Q: The target is the tRNA threonylcarbamoyladenosine biosynthesis protein TsaE from Legionellales, and the binder is a 65-residue minibinder.

Target sequence: MNNIKIDLPCVQECERWAEKFASVLPNQAILTFKGEIGVGKTTFIRAMLRAKGVVGSIKSPTFALVETYNISSGSIHHFDLYRIADEQELELIGFRDYFVDSICCIEWPEKAPNYLLYTDIQFMFTLGEKGARRMIAHAFTERGFIILAHLVN

Starting design: MKLLTPKEFKKWQKEEFKEAIEEFEEGKPVEPKEKVFLYKGKEYTVILDFDLEANKKTLQLIPNN

Backbone model:
Amino acid sequence: MNNIKIDLPCVQECERWAEKFASVLPNQAILTFKGEIGVGKTTFIRAMLRAKGVVGSIKSPTFALVETYNISSGSIHHFDLYRIADEQELELIGFRDYFVDSICCIEWPEKAPNYLLYTDIQFMFTLGEKGARRMIAHAFTERGFIILAHLVN
Amino acid sequence: MKLLTPKEFKKWQKEEFKEAIEEFEEGKPVEPKEKVFLYKGKEYTVILDFDLEANKKTLQLIPNN
Repeated sequence: MNNIKIDLPCVQECERWAEKFASVLPNQAILTFKGEIGVGKTTFIRAMLRAKGVVGSIKSPTFALVETYNISSGSIHHFDLYRIADEQELELIGFRDYFVDSICCIEWPEKAPNYLLYTDIQFMFTLGEKGARRMIAHAFTERGFIILAHLVN
Repeated sequence: MKLLTPKEFKKWQKEEFKEAIEEFEEGKPVEPKEKVFLYKGKEYTVILDFDLEANKKTLQLIPNN
């Protein structure tokens, strides 16, 4: 219920799970993504965005702070905080205002420790055996719990 | 030597970029917009870029050395 452990042996399984997650995701959710560089966070997020209806090129926002996609059901914001030197820079852009009526996908959320309390679901990606990945989804709010319950029935 | 609080910057940003954002939301092609400001004694460049095909806005915050 609060935690779901998912093995991701290949990119196709990562994409399948991302599509399944997208199908149960409401129009507002704060999602954080932790894990080492190259572990699969962006691959999961890209597949989820595509399943939510994003068209065109989806690239990592590593050099950009946030990319905002408008879809028929609302807005999705993809943040990559890797390059943030000071979380006060996030206050400058009104980071919390992005949390209203939208889906937020936040990579490297530990760069913004004072904002972690807003997380609905944290995804932790780790490298498993033989190059396979493992993803743990942990719900922290009632919204997060409901999302994960729908994901697994 | 700070000119703007985060709240003041957000208001300023909305006003400075308002026309560009409205044009984008109307489905018009919009050129990237760039503004420079000071925050806590550091100079920053804000770039707002638009992609009609992806229906995407991209915000960059670049510290100027």

How does this design sit?

A: All structures and binding effects here are computed, and would take experiments to confirm. The binder's third strand, N55 to L61, runs along the target's L65 to N70 strand, pairing backbone to backbone. Next to it, binder P6, F9, F37, Y39 and L61 gather around L92 on a target helix. Binder K10 and K56 form salt bridges with target D97 and E67, while binder K40 and Y44 hydrogen-bond to target Q88 and E89.

Q: What happens with V36->K and K57->Q?

A: The pair is predicted to boost binding. Position 36, in the first strand, has no steady target contact with either side chain. Q57 holds target T68 as the lysine did, keeping the backbone pairing. Elsewhere, binder Q13 gains a hydrogen bond to the target L92 backbone, while P6 leaves that residue. Neither change can be credited alone, and this mutant becomes the parent.

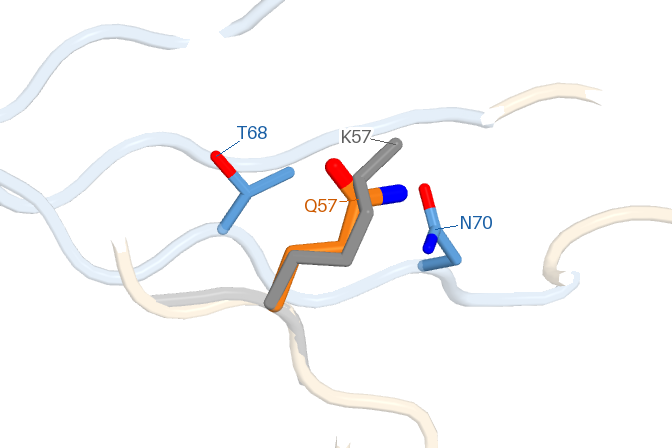
K57->Q beside target T68 and N70, with the old side chain gray, the new one orange and target residues blue. The close-ups each come from a single predicted structure, whose polar contacts are dashed; only those that persist from model to model count as bonds in the text.

Q: And Y39->I, in the first strand?

A: It is expected to reduce affinity. The tyrosine rests on target L92, and the isoleucine touches Q88 and E89 as well. However, binder Y44 and L61 lose contact with L92. A short, branched side chain may organize this cluster less well than a flat ring.

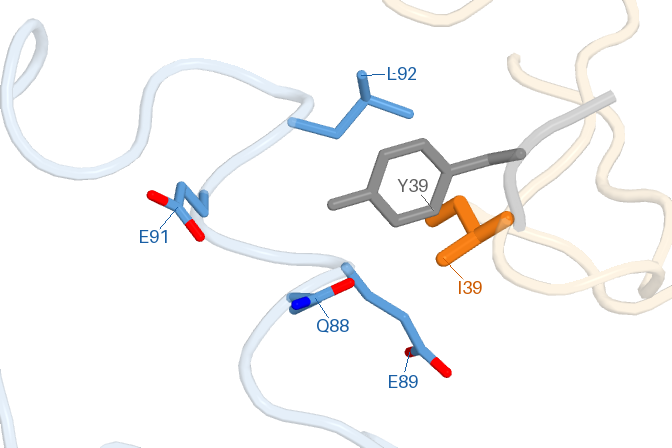
Y39->I with target Q88, E89, E91 and L92.

Q: How about K33->Q with Q60->E?

A: Together they are predicted to diminish binding sharply. In the parent, K33 in the first strand has no steady target contact, and Q60 in the third lies against target A64. The mutant cannot be placed reliably, so there are no new contacts to show which change matters.

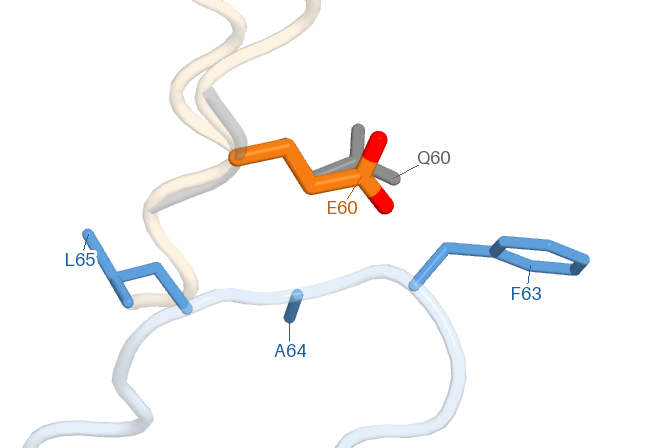
Q60->E near target F63, A64 and L65.

Q: What does K33->Q do alone?

A: Affinity is expected to be reduced. Neither side chain holds the target, yet binder Y44 loses its hydrogen bond to target E89, and Q13 its bond to the L92 backbone, despite a new salt bridge from binder K40 to target E91. The effect seems indirect, perhaps through the binder's fold or overall charge.

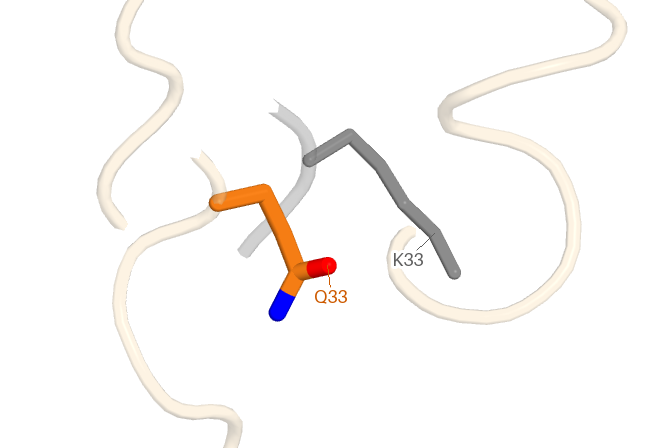
K33->Q, with no target residue close enough to draw.

Q: What about L59->P, in the third strand?

A: This is predicted to diminish binding greatly. L59 pairs its backbone with target L65 and V66 and sets its side chain against V66 and I93. With proline, no dependable arrangement emerges. Proline lacks the backbone NH used in strand pairing and fits poorly within a sheet, which probably explains the loss.

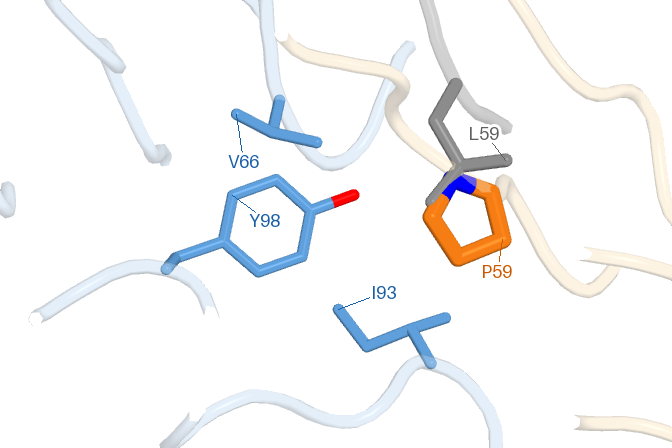
L59->P laid onto the parent's pose, with target V66, I93 and Y98.

Q: Suppose I21->W is combined with K33->Q.

A: That mutant is expected to reduce affinity substantially. Position 21 is in the binder's helix, and neither position steadily touches the target before or after. Binder Q13 again loses its bond to the target L92 backbone, while other contacts come and go. These shifts do not explain the size of the drop.

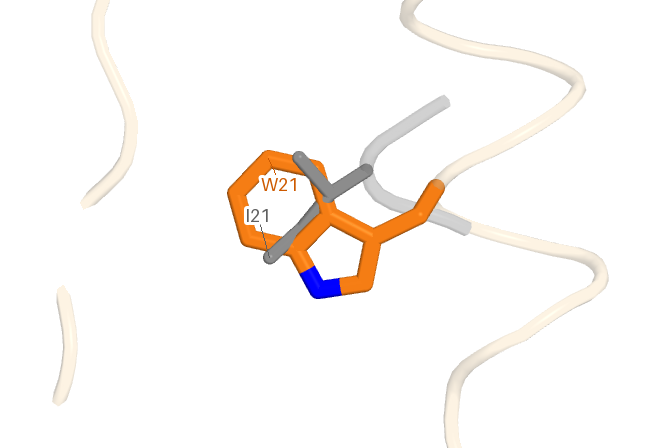
I21->W, with the old binder laid onto the new pose and no target residue close enough to draw.

Q: How does L61->R fare?

A: Binding is predicted to diminish. The leucine, in the third strand, nestles against target L65, E89 and L92. Arginine forms a salt bridge with E89 and a hydrogen bond to the target R83 backbone, but gives up both leucines. The polar gains apparently do not repay the lost hydrophobic contact.

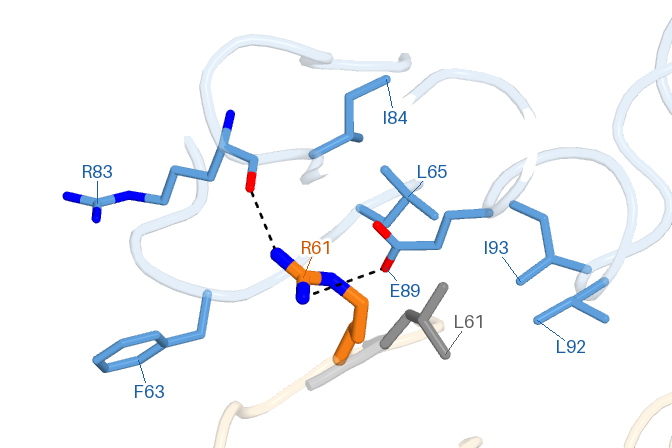
L61->R among target F63, L65, R83, I84, E89, L92 and I93.

Q: What comes of Y39->P, N55->G and K56->R?

A: The combination is expected to reduce affinity markedly, and the binder shifts on the target. P39 still touches target L92. G55 keeps the backbone pairing with target N70 but loses the asparagine's other contacts. R56 stays against target E67 and Y69, trading the E67 salt bridge for a hydrogen bond to the S57 backbone. Proline and glycine both tend to destabilize strands, though no single change can be blamed.

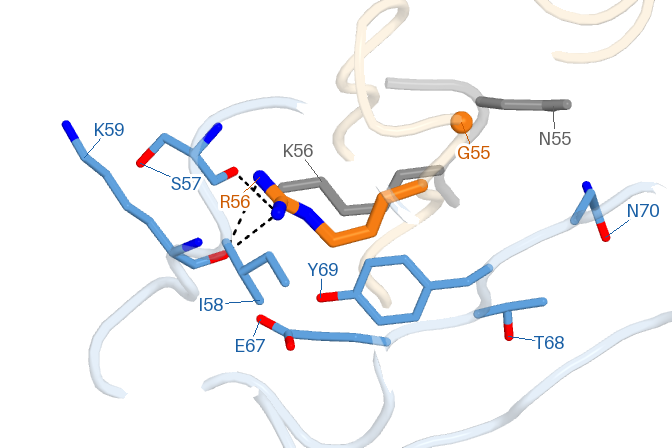
K56->R and N55->G with target S57, I58, K59, E67, T68, Y69 and N70.

Q: And N55->Q?

A: Predicted binding is essentially unchanged, and the parent stays. Glutamine retains the backbone pairing with target N70 while dropping the asparagine's additional hydrogen bond and close fit there. This suggests that the backbone does most of the work at this position.

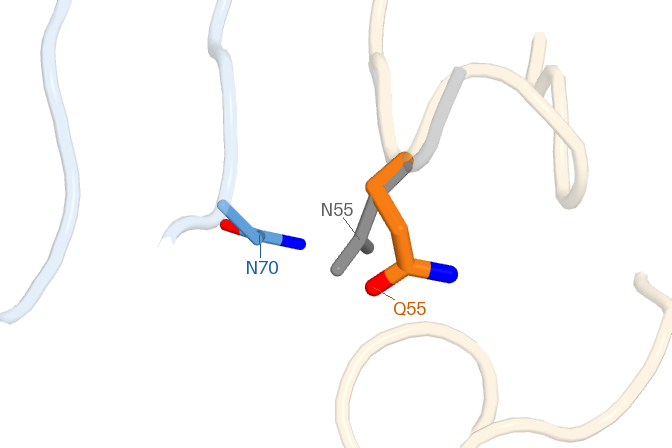
N55->Q beside target N70.

Q: What about L3->E, I21->W and Q60->E together?

A: They are expected to enhance affinity, and the mutant becomes the parent. E3, in a loop, and W21 make no steady target contact, like the residues they replace. E60 touches target F63 in addition to A64. Binder P6 now meets target E91 and L92, and F9 reaches I93, although Q13 loses its bond to the L92 backbone. The credit cannot be divided, but I21->W and Q60->E are evidently tolerated here, with K33 intact.

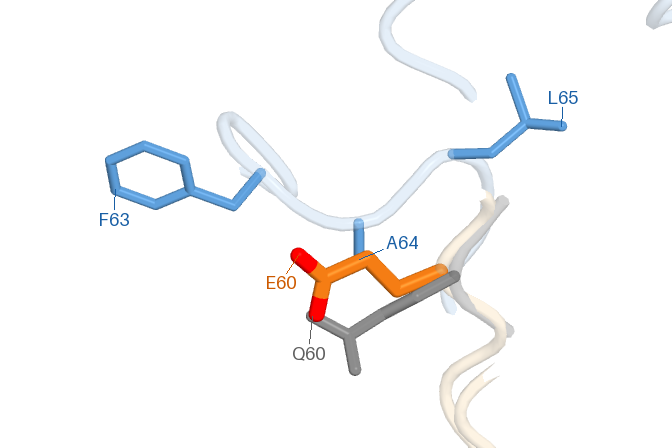
Q60->E with target F63, A64 and L65.

Q: How do E53->P, A54->E and K56->F turn out?

A: They are predicted to diminish binding severely. In the parent's loop, E53 lies against target G56 and A54 grazes V55 and Y69, while binder K56 bridges to target E67. The mutant has no trustworthy placement. Phenylalanine cannot form that salt bridge, and proline may distort the approach to the strand, but these causes are not separated.

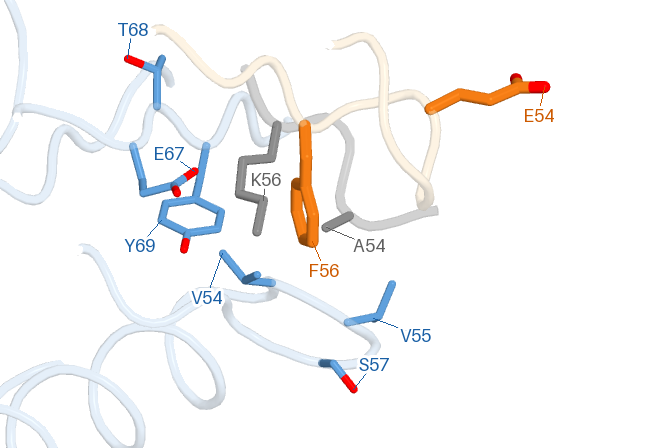
K56->F and A54->E near target V54, V55, S57, E67, T68 and Y69.

Q: And K10->Y, in the helix?

A: Affinity is expected to be greatly reduced. The lysine's salt bridge with target D97 disappears, and tyrosine finds no steady partner. Binder Y39 and K40 also lose close contact with target Q88, and L61 with E89. The charge pair may help anchor this whole side of the interface.

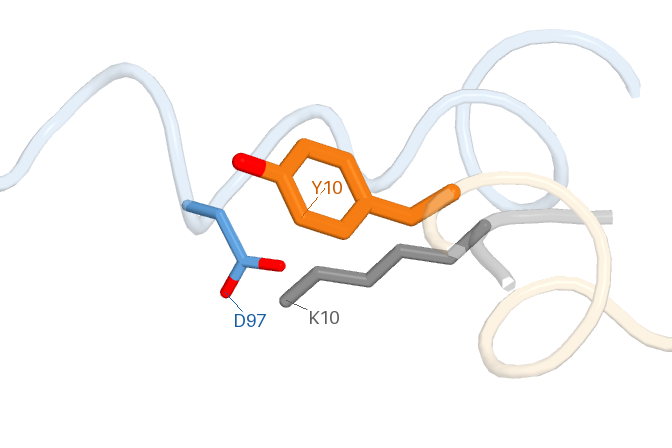
K10->Y beside target D97.

Q: What is the effect of P6->K with E60->R?

A: The pair is predicted to diminish binding strongly. In the helix, P6 touches target E91 and L92, whereas lysine keeps only E91. R60 stays against target F63 and A64 and adds a hydrogen bond to the F63 backbone, while binder Y39 loses its bond to the target Q88 backbone. Poorer cover of L92 is a plausible cause, but either change could be responsible.

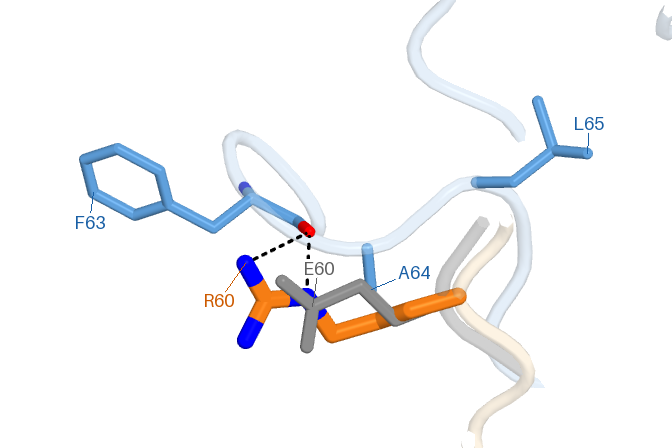
E60->R with target F63, A64 and L65.

Q: How about Y39->L?

A: It is expected to reduce affinity considerably. Leucine still touches target Q88 and L92, but cannot make the hydrogen bond that this parent's tyrosine offers the Q88 backbone. The salt bridge from binder K56 to target E67 also goes. Taken with the isoleucine mutant, this suggests that being hydrophobic is not enough here.

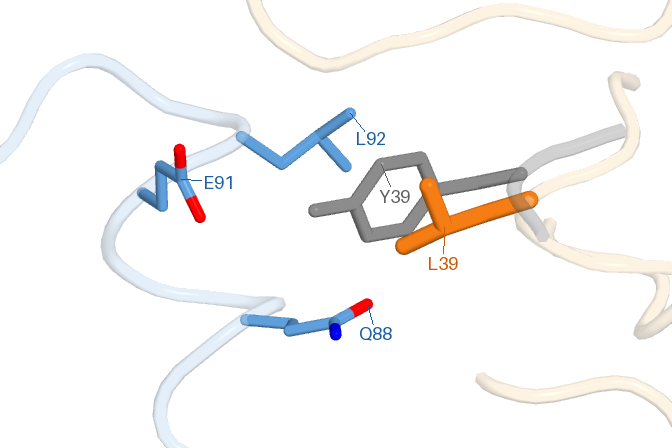
Y39->L with target Q88, E91 and L92.

Q: What happens with E53->S, N55->Q and T58->H?

A: Binding is predicted to diminish steeply. The parent's E53, N55 and T58 contact target G56, N70 and E67 respectively, but the mutant's position is too uncertain to read. N55->Q was neutral in an earlier parent, so suspicion falls on the other changes or the combination. Losing threonine, which favors strands, may contribute.

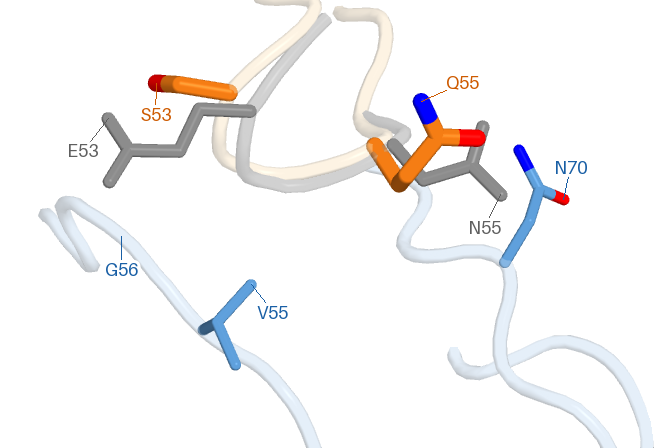
N55->Q and E53->S near target V55, G56 and N70.

Q: And Q13->M, in the helix?

A: This is expected to enhance affinity, and the mutant becomes the parent. Neither this parent's glutamine nor the methionine steadily touches the target, and binder L59 simply moves its side-chain contact from target V66 to L65. The contacts do not explain the gain, though methionine may settle the helix better within the binder.

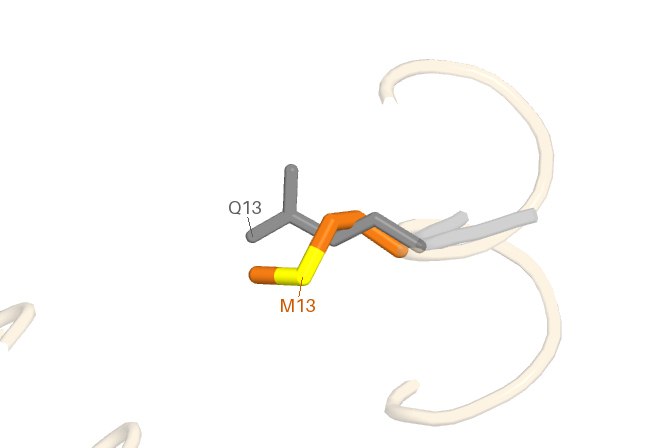
Q13->M, with no target residue close enough to draw.

Q: What about K10->A with F37->W?

A: These are predicted to diminish binding by a wide margin. Alanine gives up the salt bridge with target D97, and the bulkier tryptophan in the first strand loses the phenylalanine's contact with target L92. Binder Y39 also loses its bond to the target Q88 backbone. The result fits a need for lysine at position 10, although the tryptophan may share responsibility.

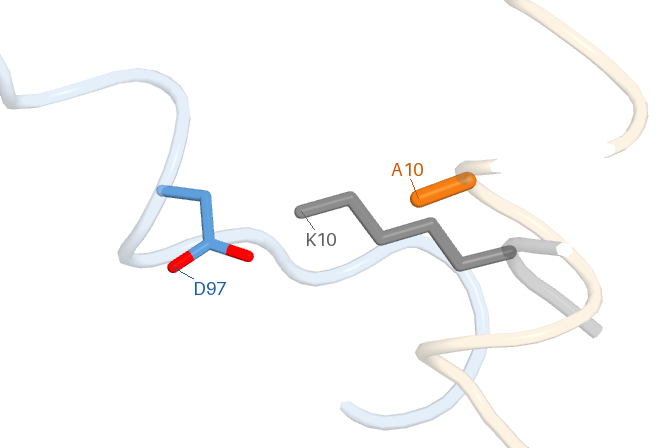
K10->A beside target D97.

Q: How do K10->M, Y44->H and K56->Q fare?

A: The mutant is expected to reduce affinity drastically, and no credible complex emerges. In the parent, these residues all engage target acids: K10 bridges to D97, Y44 in the second strand hydrogen-bonds to E89, and K56 bridges to E67. Removing both positive charges while shortening the hydrogen-bond donor probably costs too much, though their separate shares are unknown.

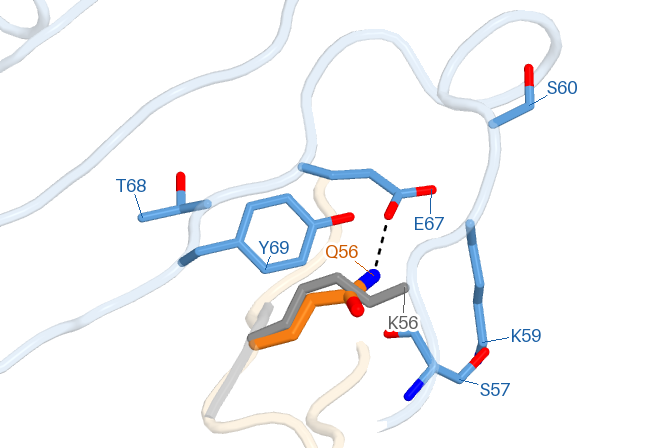
K56->Q with target S57, K59, S60, E67, T68 and Y69.

Q: Which design comes out best overall?

A: The one carrying L3->E, Q13->M, I21->W, V36->K, K57->Q and Q60->E. It is predicted to bind far better than the start, with a confidently modelled interface.

Final design: MKELTPKEFKKWMKEEFKEAWEEFEEGKPVEPKEKKFLYKGKEYTVILDFDLEANKQTLELIPNN

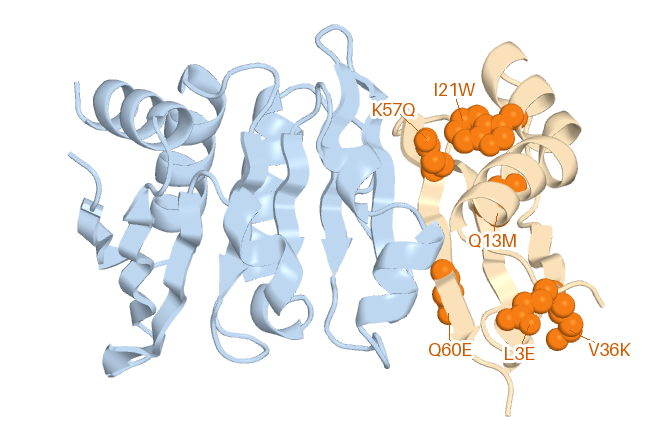
The whole final complex, with the target pale blue, the binder pale orange and side chains that differ from the start as orange spheres.

Q: What does this target want from a binder?

A: The predictions favor an unbroken binder strand paired with target L65 to N70 through positions 55, 57 and 59. Asparagine or glutamine can serve at 55, and the best design has glutamine at 57, leucine at 59 and glutamate at 60. They also favor hydrophobic cover over target L92 from binder P6, F9, F37, Y39 and L61, with single changes supporting tyrosine at 39 and leucine at 61.

Around that patch, the target's acids call for complementary partners. Lysine at binder position 10, facing D97, has the clearest support. Binder K56 with target E67, K40 with E91 and Y44 with E89 complete the pattern, though none is tested alone.

The predictions argue against proline in the pairing strand, arginine at 61, aliphatic replacements for Y39 and loss of the lysines that face acids. Binder positions without steady target contact matter too, with lysine preferred to glutamine at 33 and methionine to glutamine at 13.